Antibody substitutions against a bacterial DUF2750 domain-containing protein

Target sequence: MSQSASQAAIFYRDVESSKKVWTIKDSGGFPAPKNRDGIRAMPFWSSKSRAEIIIKTVKAYKGFEPVELDLNTFYNYWLKILKSHKQLVGINWSGKKAVGYDIPPEHIINWIDKIRDTKNI

Starting antibody Fv, numbered sequentially along each chain: VH: QVQLVQSGAEVKKPGSSVKVSCKASGGTSSNYEIHWVRQAPGQGLEYLGYINPLYLIPNYNEKFKGRVTITADKSTSTAYMELSSLRSEDTAVYYCARDSDDEDEGTLKYWGQGTMVTVSS VL: DVVMTQSPLSLPVTLGQPASISCRSSQSDPRYDAAEHLYWFQQRPGQSPRRLIYKASNRDSGVPDRFSGSGSGTDFTLKISRVEAEDVGVYYCMQEELFTRTFGQGTKLEIK

Predicted starting complex, target first:
């Protein structure tokens, strides 16, 4: 399992437990940089500390601040808008280049649907 | 019917700020974006950014990052655009616009009447 | 950064004749379906913009059927089958992106 796949697995596990997701923003709003394939991905983290490490260590994100999202805002606003624009969800990006697994929002939508159906919530 | 009514014309000095309001009424959806677009005299349309008033989530055209602030007051159904450090080049008509109630019909469906902002010494 | 290029920038037309306006997107993402995010607006003299076409080919309610949009990939066209006096104005294409919207330069339609 690659480093990115391990970070993605941690994302799912931690979000299921906490029901929280983090992203980052600055005065211009939220980032969605193009990945190596030229496709925009918006980054999300499974913990505040993961987002804070990126802000602290990655030049492009210096001056950003962490933003906590409850699962409903993540699902109903962010995943929906990313899906409508066929853009990707970056999950638990790490390292000096702030890279990782970028996945279609449909995959996370389906995952949330399944955990809600299983718990009957 | 969705209607967008903007505040009146403004005359400003260079270096100052302007705040334009856009009051939305009508419509069937509470989940929509309010956009800001400007047009300098004799020129084309230029996008500034948007806000989702339900979630209070703004985002901005990178060209205006740091100078534009978009806010909303859900209790009055009013969005605001504030542009700071004004220059003569900011003289323009500023429009607000709203997405369709029908998600399948996309963006910038309804337009306000426009607000003329003149920046001169 | 996406650039939207319109052609022609000035379009004099005889009443009753067809008009055609091109719009080209610099979007290079092979997975991006630009038609899903391509719009056309009309701005009559002294008025706010009015949306005509959403998602490349869908007419808004109240837009006459003489207006049609088409295209795919990076190339899109707005056609007016029979120009009327009320069609005078500036026409803009626009591509919607995740956090921004990019307008073409505009095409000024005039009656000869």
């Amino acid at each position: 399992m690659s480093q990115s796949a391990s970070q993605a697995a941690i994302f799912y596990r931690d979000v299921e437990s906490s029901k929280k997701v983090w992203t980052i923003k600055d005065s211009g709003g939220f980032p969605a940089p193009k990945n190596r394939d030229g496709i925009r991905a918006m980054p999300f983290w499974s913990s505040k500390s993961r987002a804070e490490i990126i802000i602290k260590t990655v030049k492009a994100y210096k001056g950003f601040e962490p933003v906590e999202l409850d699962l409903n805002t993540f699902y109903n606003y962010w995943l929906k808008i990313l899906k409508s624009h066929k853009q990707l969800v970056g999950i638990n990006w790490s390292g000096k280049k702030a890279v990782g697994y970028d996945i279609p929002p449909e995959h996370i939508i389906n995952w949330i649907d399944k955990i809600r159906d299983t718990k009957n919530i | 019917q969705v209607q967008l009514v903007q505040s009146g014309a403004e005359v400003k000095k260079p270096g100052s700020s302007v705040k334009v309001s856009c009051k939305a009424s009508g419509g069937t959806s509470s989940n929509y974006e309010i956009h800001w677009v400007r047009q300098a005299p004799g020129q084309g349309l230029e996008y500034l950014g948007y806000i989702n008033p339900l979630y209070l989530i703004p985002n901005y055209n990178e060209k205006f990052k740091g100078r534009v602030t978009i806010t909303a007051d859900k209790s009055t159904s009013t969005a605001y655009m504030e542009l700071s450090s004004l220059r003569s080049e900011d003289t323009a008509v500023y429009y607000c616009a709203r997405d369709s109630d029908d998600e399948d019909e996309g963006t910038l469906k309804y337009w306000g009447q426009g607000t003329m902002v003149t920046v001169s010494s | 950064d996406v650039v939207m290029t319109q052609s022609p920038l000035s379009l004099p037309v005889t009443l009753g004749q067809p008009a055609s306006i091109s719009c080209r997107s610099s979007q290079s993402d092979p997975r991006y379906d630009a038609a899903e995010h391509l719009y056309w607006f009309q701005q009559r003299p002294g008025q706010s913009p009015r949306r005509l076409i959403y998602k490349a080919s869908n007419r808004d309610s109240g837009v006459p059927d003489r207006f049609s949009g088409s295209g795919s990939g990076t190339d899109f066209t707005l056609k007016i089958s029979r120009v009327e006096a009320e069609d005078v104005g500036v026409y803009y294409c626009m591509q919607e992106e995740l956090f921004t919207r990019t307008f073409g330069q505009g095409t000024k339609l005039e009656i000869k």

Every structure and every effect on binding described here is predicted by computer, not measured.

Q: The starting design is our first lead. What happens when it takes heavy-chain N52D and E103R together with light-chain D29E?

A: Predicted affinity falls sharply, and the substitutions are dropped. In the lead, heavy-chain N52 rests against target Y77, heavy-chain E103 forms a salt bridge with target K80, and light-chain D29 grazes target G38. The new design cannot be placed reliably on the target. An arginine facing a lysine could turn attraction into repulsion, but any of the three changes may contribute.

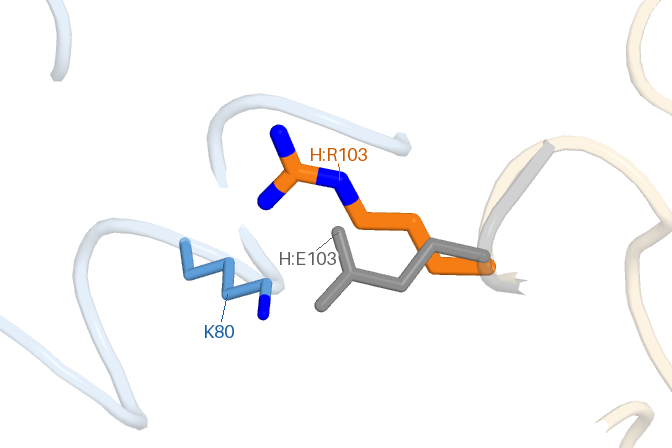
Heavy-chain E103R near target K80, overlaid on the lead's pose, with the old side chain gray, the new one orange and the target blue. Here and below, any dashes link polar atoms that lie close in one sampled model; some don't hold up in repeat predictions, and the text doesn't count them.

Q: How does a design with heavy-chain S30D and N31D plus light-chain H37F compare?

A: It outperforms the start in silico and becomes the current lead, carrying all three forward. Heavy-chain N31 only brushes target K80, whereas D31 forms a salt bridge with it. Heavy-chain position 30 has no lasting contact either way. Light-chain F37 lies against target H85 as the histidine does, while target K86 gains packing from light-chain Y32 and a salt bridge from light-chain E36. Better charge pairing may help, though no single substitution can take the credit.

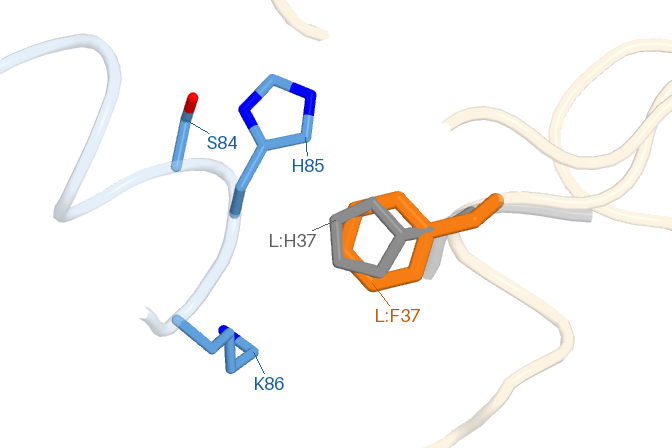
Light-chain H37F beside target S84, H85 and K86.

Q: What if light-chain E96D shortens an acidic side chain in CDR-L3?

A: Predicted affinity is about the same, so E96 stays. Both acids hydrogen-bond to target H85 and pack against it. Contacts from light-chain Y32 to target K86 and from light-chain L98 to target I81 disappear at no apparent cost.

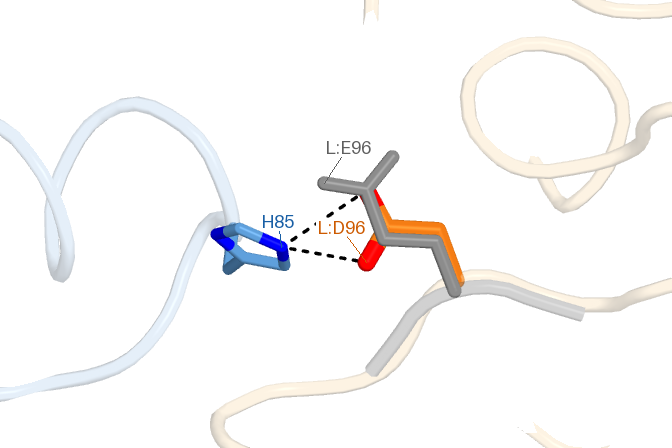
Light-chain E96D beside target H85.

Q: In the same loop, what does light-chain F99V do?

A: The predicted effect is strongly negative, and the current lead stands. The phenylalanine nestles against target F30, A32 and W78, while the valine design has no dependable pose. Valine is also hydrophobic, but is probably too short to fill this largely aromatic patch.

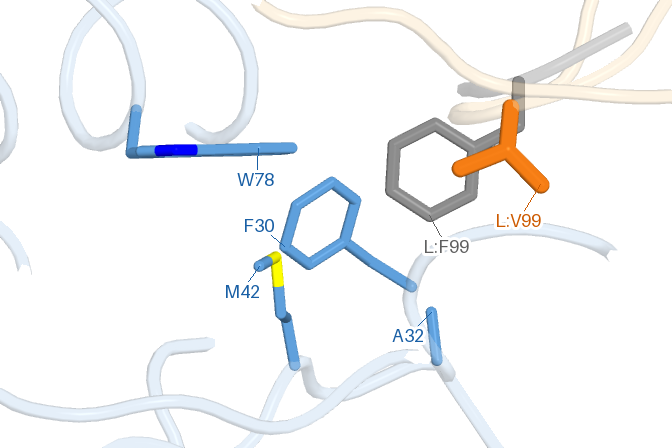
Light-chain F99V with target F30, A32, M42 and W78.

Q: Heavy-chain E33F exchanges an acid for an aromatic ring in CDR-H1. What would you expect?

A: Predicted affinity rises, and this design becomes the current lead. The glutamate scarcely reaches target Y77, whereas phenylalanine packs against both Y77 and I81. A nonpolar ring plausibly suits this face of the target helix better than a charge does. The gain comes despite lost hydrogen bonds from heavy-chain Y50 to target Y77 and from light-chain E97 to target H85, and lost packing between light-chain Y32 and target K86.

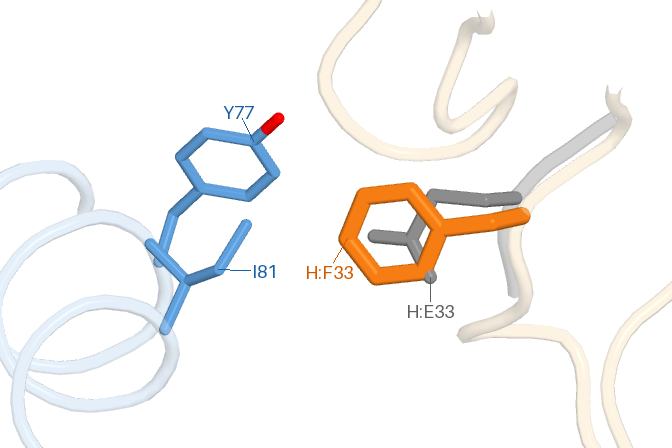
Heavy-chain E33F with target Y77 and I81.

Q: What about another ring near target Y77, through heavy-chain N52Y in CDR-H2?

A: This design is far less likely to bind, by the model, so N52 stays. Either residue packs against target Y77, and with tyrosine the hydrogen bonds just lost return. However, heavy-chain Y60 loses its backbone-to-backbone hydrogen bond with target G28, and light-chain F99 parts from target F30. The extra bulk may shift the antibody away from that target loop.

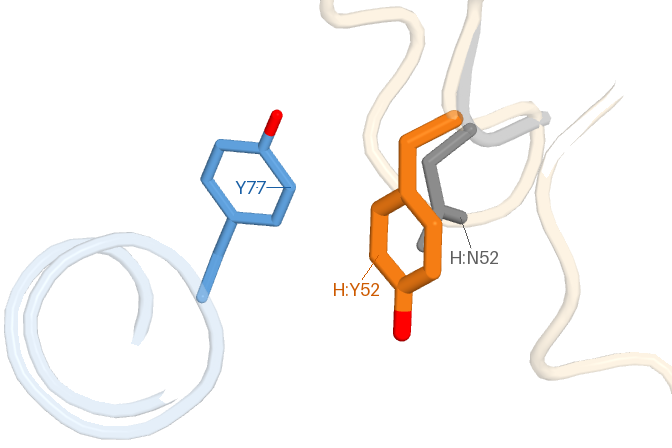
Heavy-chain N52Y beside target Y77.

Q: How does light-chain R101Y, in CDR-L3, fare?

A: It underperforms the current lead in silico and is set aside. Neither side chain holds a steady contact with the target. Elsewhere, heavy-chain I57 gains a backbone hydrogen bond to target Y77, and light-chain L98 loses touch with target I81. That loss is tolerated in the light-chain E96D design, so the contacts do not readily explain this result.

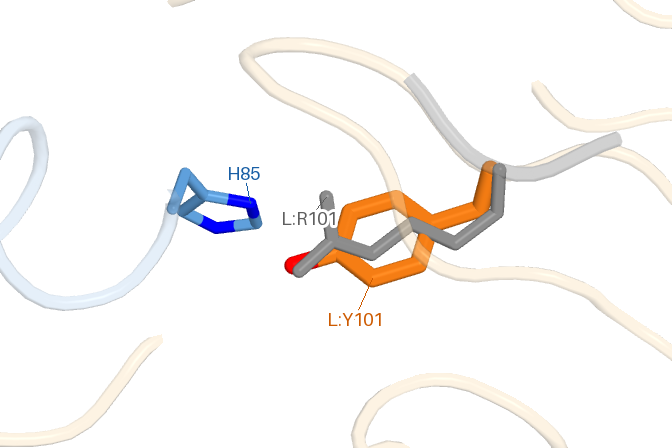
Light-chain R101Y, shown with target H85.

Q: Suppose heavy-chain Y55I puts a branched side chain in CDR-H2. What follows?

A: Predicted affinity is much lower, and Y55 is retained. The tyrosine lies against target Y77, while with isoleucine the model settles on no convincing complex. A broad ring may offer a fit that a smaller aliphatic group cannot reproduce.

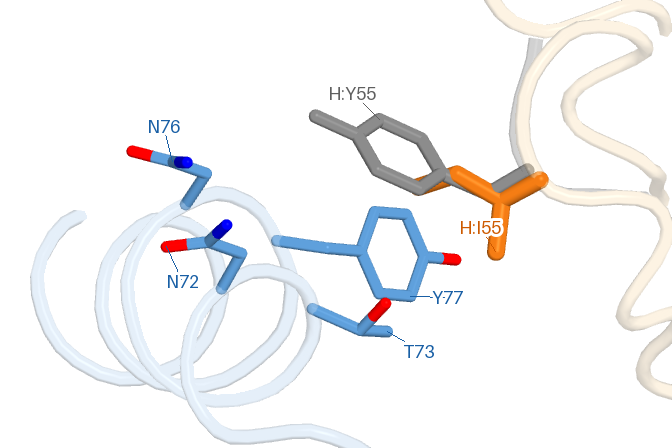
Heavy-chain Y55I with target N72, T73, N76 and Y77.

Q: What happens if heavy-chain D31N restores the starting residue in CDR-H1?

A: The predicted effect is roughly neutral, and the current lead keeps D31. Asparagine gives up the salt bridge to target K80 and makes no stable contact. The bridge from heavy-chain E103 to that lysine also goes, while light-chain Y32 regains target K86. Pairing with target K80 therefore looks dispensable in this background.

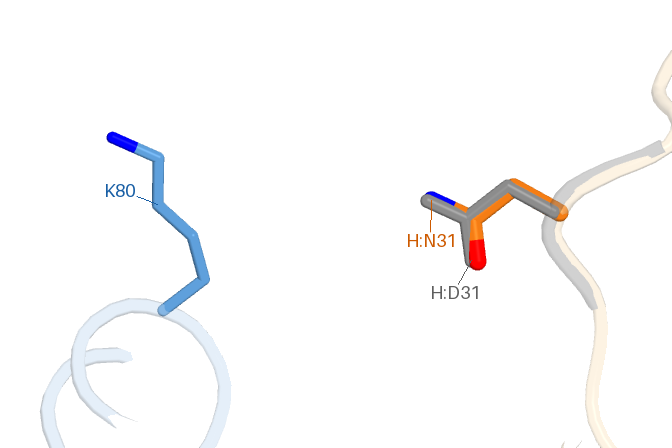
Heavy-chain D31N near target K80.

Q: What do heavy-chain Y55V and light-chain E96Y and F99M do together?

A: The design underperforms by a wide margin in silico, and none of them is kept. In the current lead these positions meet, respectively, target Y77, target H85, and the patch of target F30, A32 and W78. No trustworthy pose emerges after the change. The earlier single substitutions at heavy-chain Y55 and light-chain F99 make the loss of those rings a likely cause, but the new tyrosine's part is unknown.

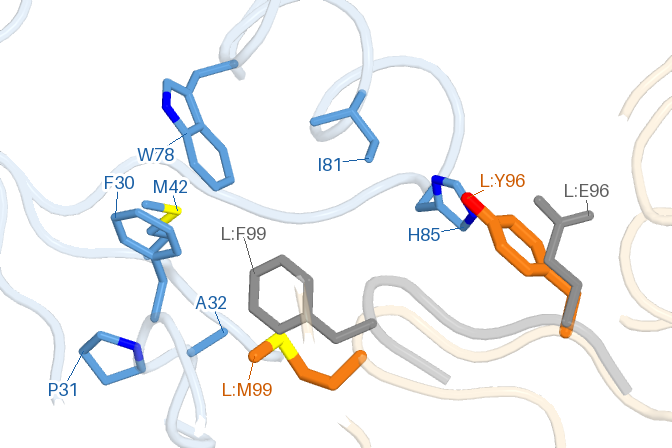
Light-chain F99M and E96Y overlaid on the lead's pose, with target F30, P31, A32, M42, W78, I81 and H85.

Q: And if light-chain E96S is the only substitution?

A: Predicted affinity holds about level, leaving the current lead in place. Serine keeps the hydrogen bond to target H85 but not the packing. Light-chain Y32 and F37 pick up target K86, and light-chain E97 adds a backbone hydrogen bond to target H85. Since glutamate, aspartate and serine fare alike, a negative charge appears unnecessary here.

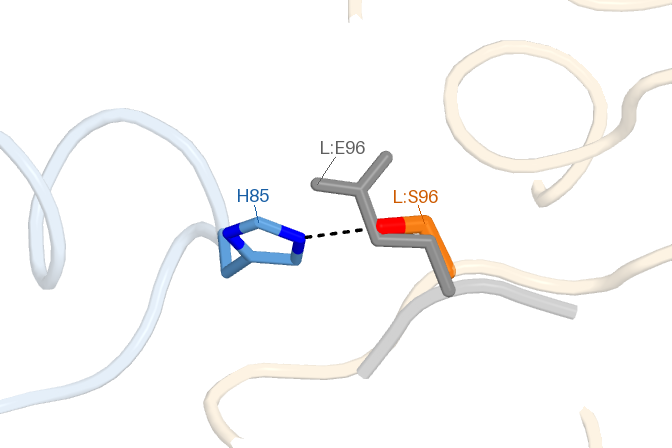
Light-chain E96S beside target H85.

Q: Where does a design with heavy-chain Y55F and light-chain F37L and L98H land?

A: By the model it is much less likely to bind, and it is discarded. In the current lead, heavy-chain Y55 meets target Y77, light-chain F37 covers target S84 and H85, and light-chain L98 sits among target I81, L82, H85 and Q87. The new arrangement is too uncertain to read contacts from. A polar histidine may suit the leucine's partly hydrophobic niche poorly, though its effect cannot be separated from the others.

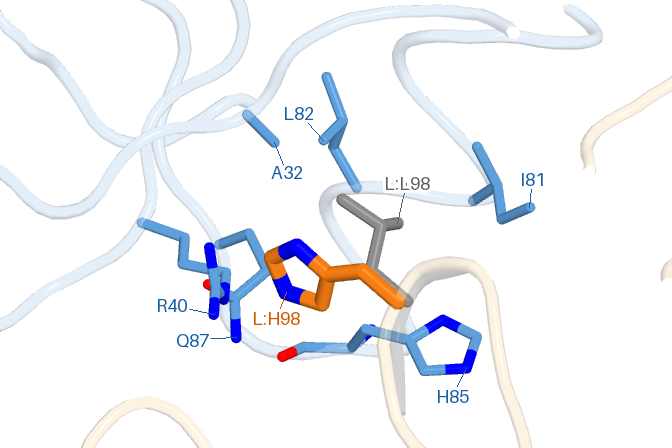
Light-chain L98H overlaid on the lead's pose, with target A32, R40, I81, L82, H85 and Q87.

Q: Light-chain T100S removes a methyl group in CDR-L3. What is the effect?

A: The design matches the current lead in silico and is not adopted. Neither residue engages the target consistently, which probably explains the indifference.

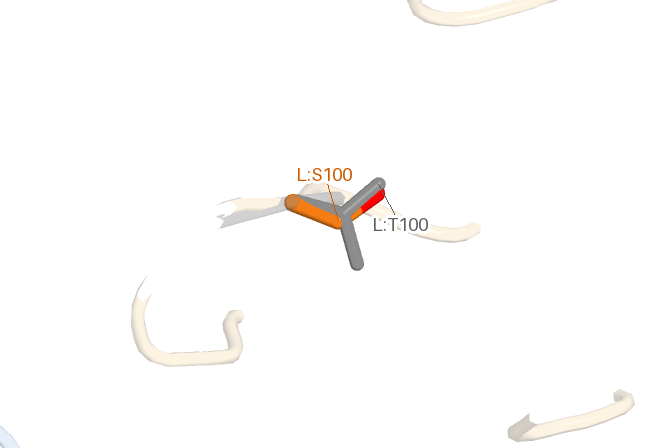
Light-chain T100S, with no target residue near enough to draw.

Q: What comes of heavy-chain P58S, in CDR-H2?

A: Predicted affinity is higher, making this the current lead. Proline only skims target F30, and serine likewise just skims target G29 and F30. Its neighbours change more: heavy-chain Y50 hydrogen-bonds to target Y77, heavy-chain Y55 reaches target T73, and heavy-chain N59 packs against target G29. Releasing proline's backbone constraint may let the loop settle more closely.

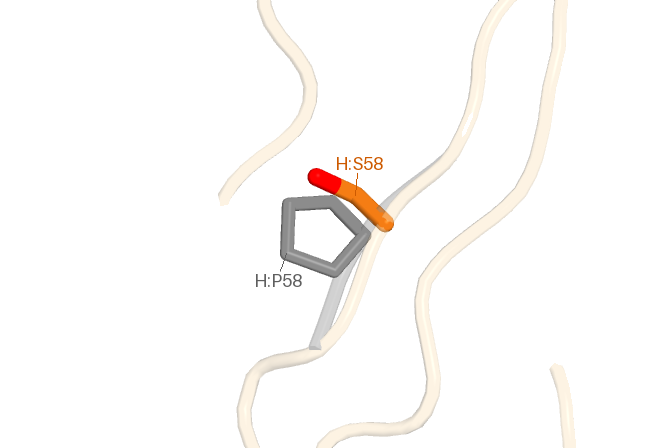
Heavy-chain P58S, with no target residue near enough to draw.

This last design is the best overall and far outperforms the start in silico. It carries heavy-chain S30D, N31D, E33F and P58S, and light-chain H37F.

Final sequence: VH: QVQLVQSGAEVKKPGSSVKVSCKASGGTSDDYFIHWVRQAPGQGLEYLGYINPLYLISNYNEKFKGRVTITADKSTSTAYMELSSLRSEDTAVYYCARDSDDEDEGTLKYWGQGTMVTVSS VL: DVVMTQSPLSLPVTLGQPASISCRSSQSDPRYDAAEFLYWFQQRPGQSPRRLIYKASNRDSGVPDRFSGSGSGTDFTLKISRVEAEDVGVYYCMQEELFTRTFGQGTKLEIK

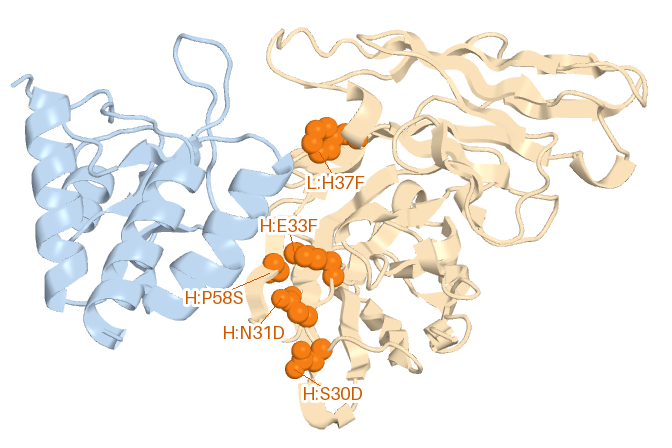
The final complex, with the target pale blue, the antibody pale orange and side chains that differ from the start as orange spheres.

The predictions favor a binder that covers this target's aromatic and nonpolar surface with closely fitting side chains. Around target Y77, that means rings at heavy-chain 33 and 55 and a compact asparagine at heavy-chain 52. Target F30 and W78 are met by heavy-chain I57 and light-chain F99, and the stretch from target I81 to H85 by light-chain L98 and F37. Serine is preferred to proline at heavy-chain 58, near the backbone hydrogen bond between heavy-chain Y60 and target G28.

Polar contacts look more forgiving. Light-chain 96 accepts several hydrogen-bonding partners for target H85, and although acids pair with target K80 and K86, the K80 bridges can go at little predicted cost. The predictions argue against added bulk at heavy-chain 52, tyrosine at light-chain 101, and smaller aliphatic replacements for the rings of heavy-chain Y55 and light-chain F99.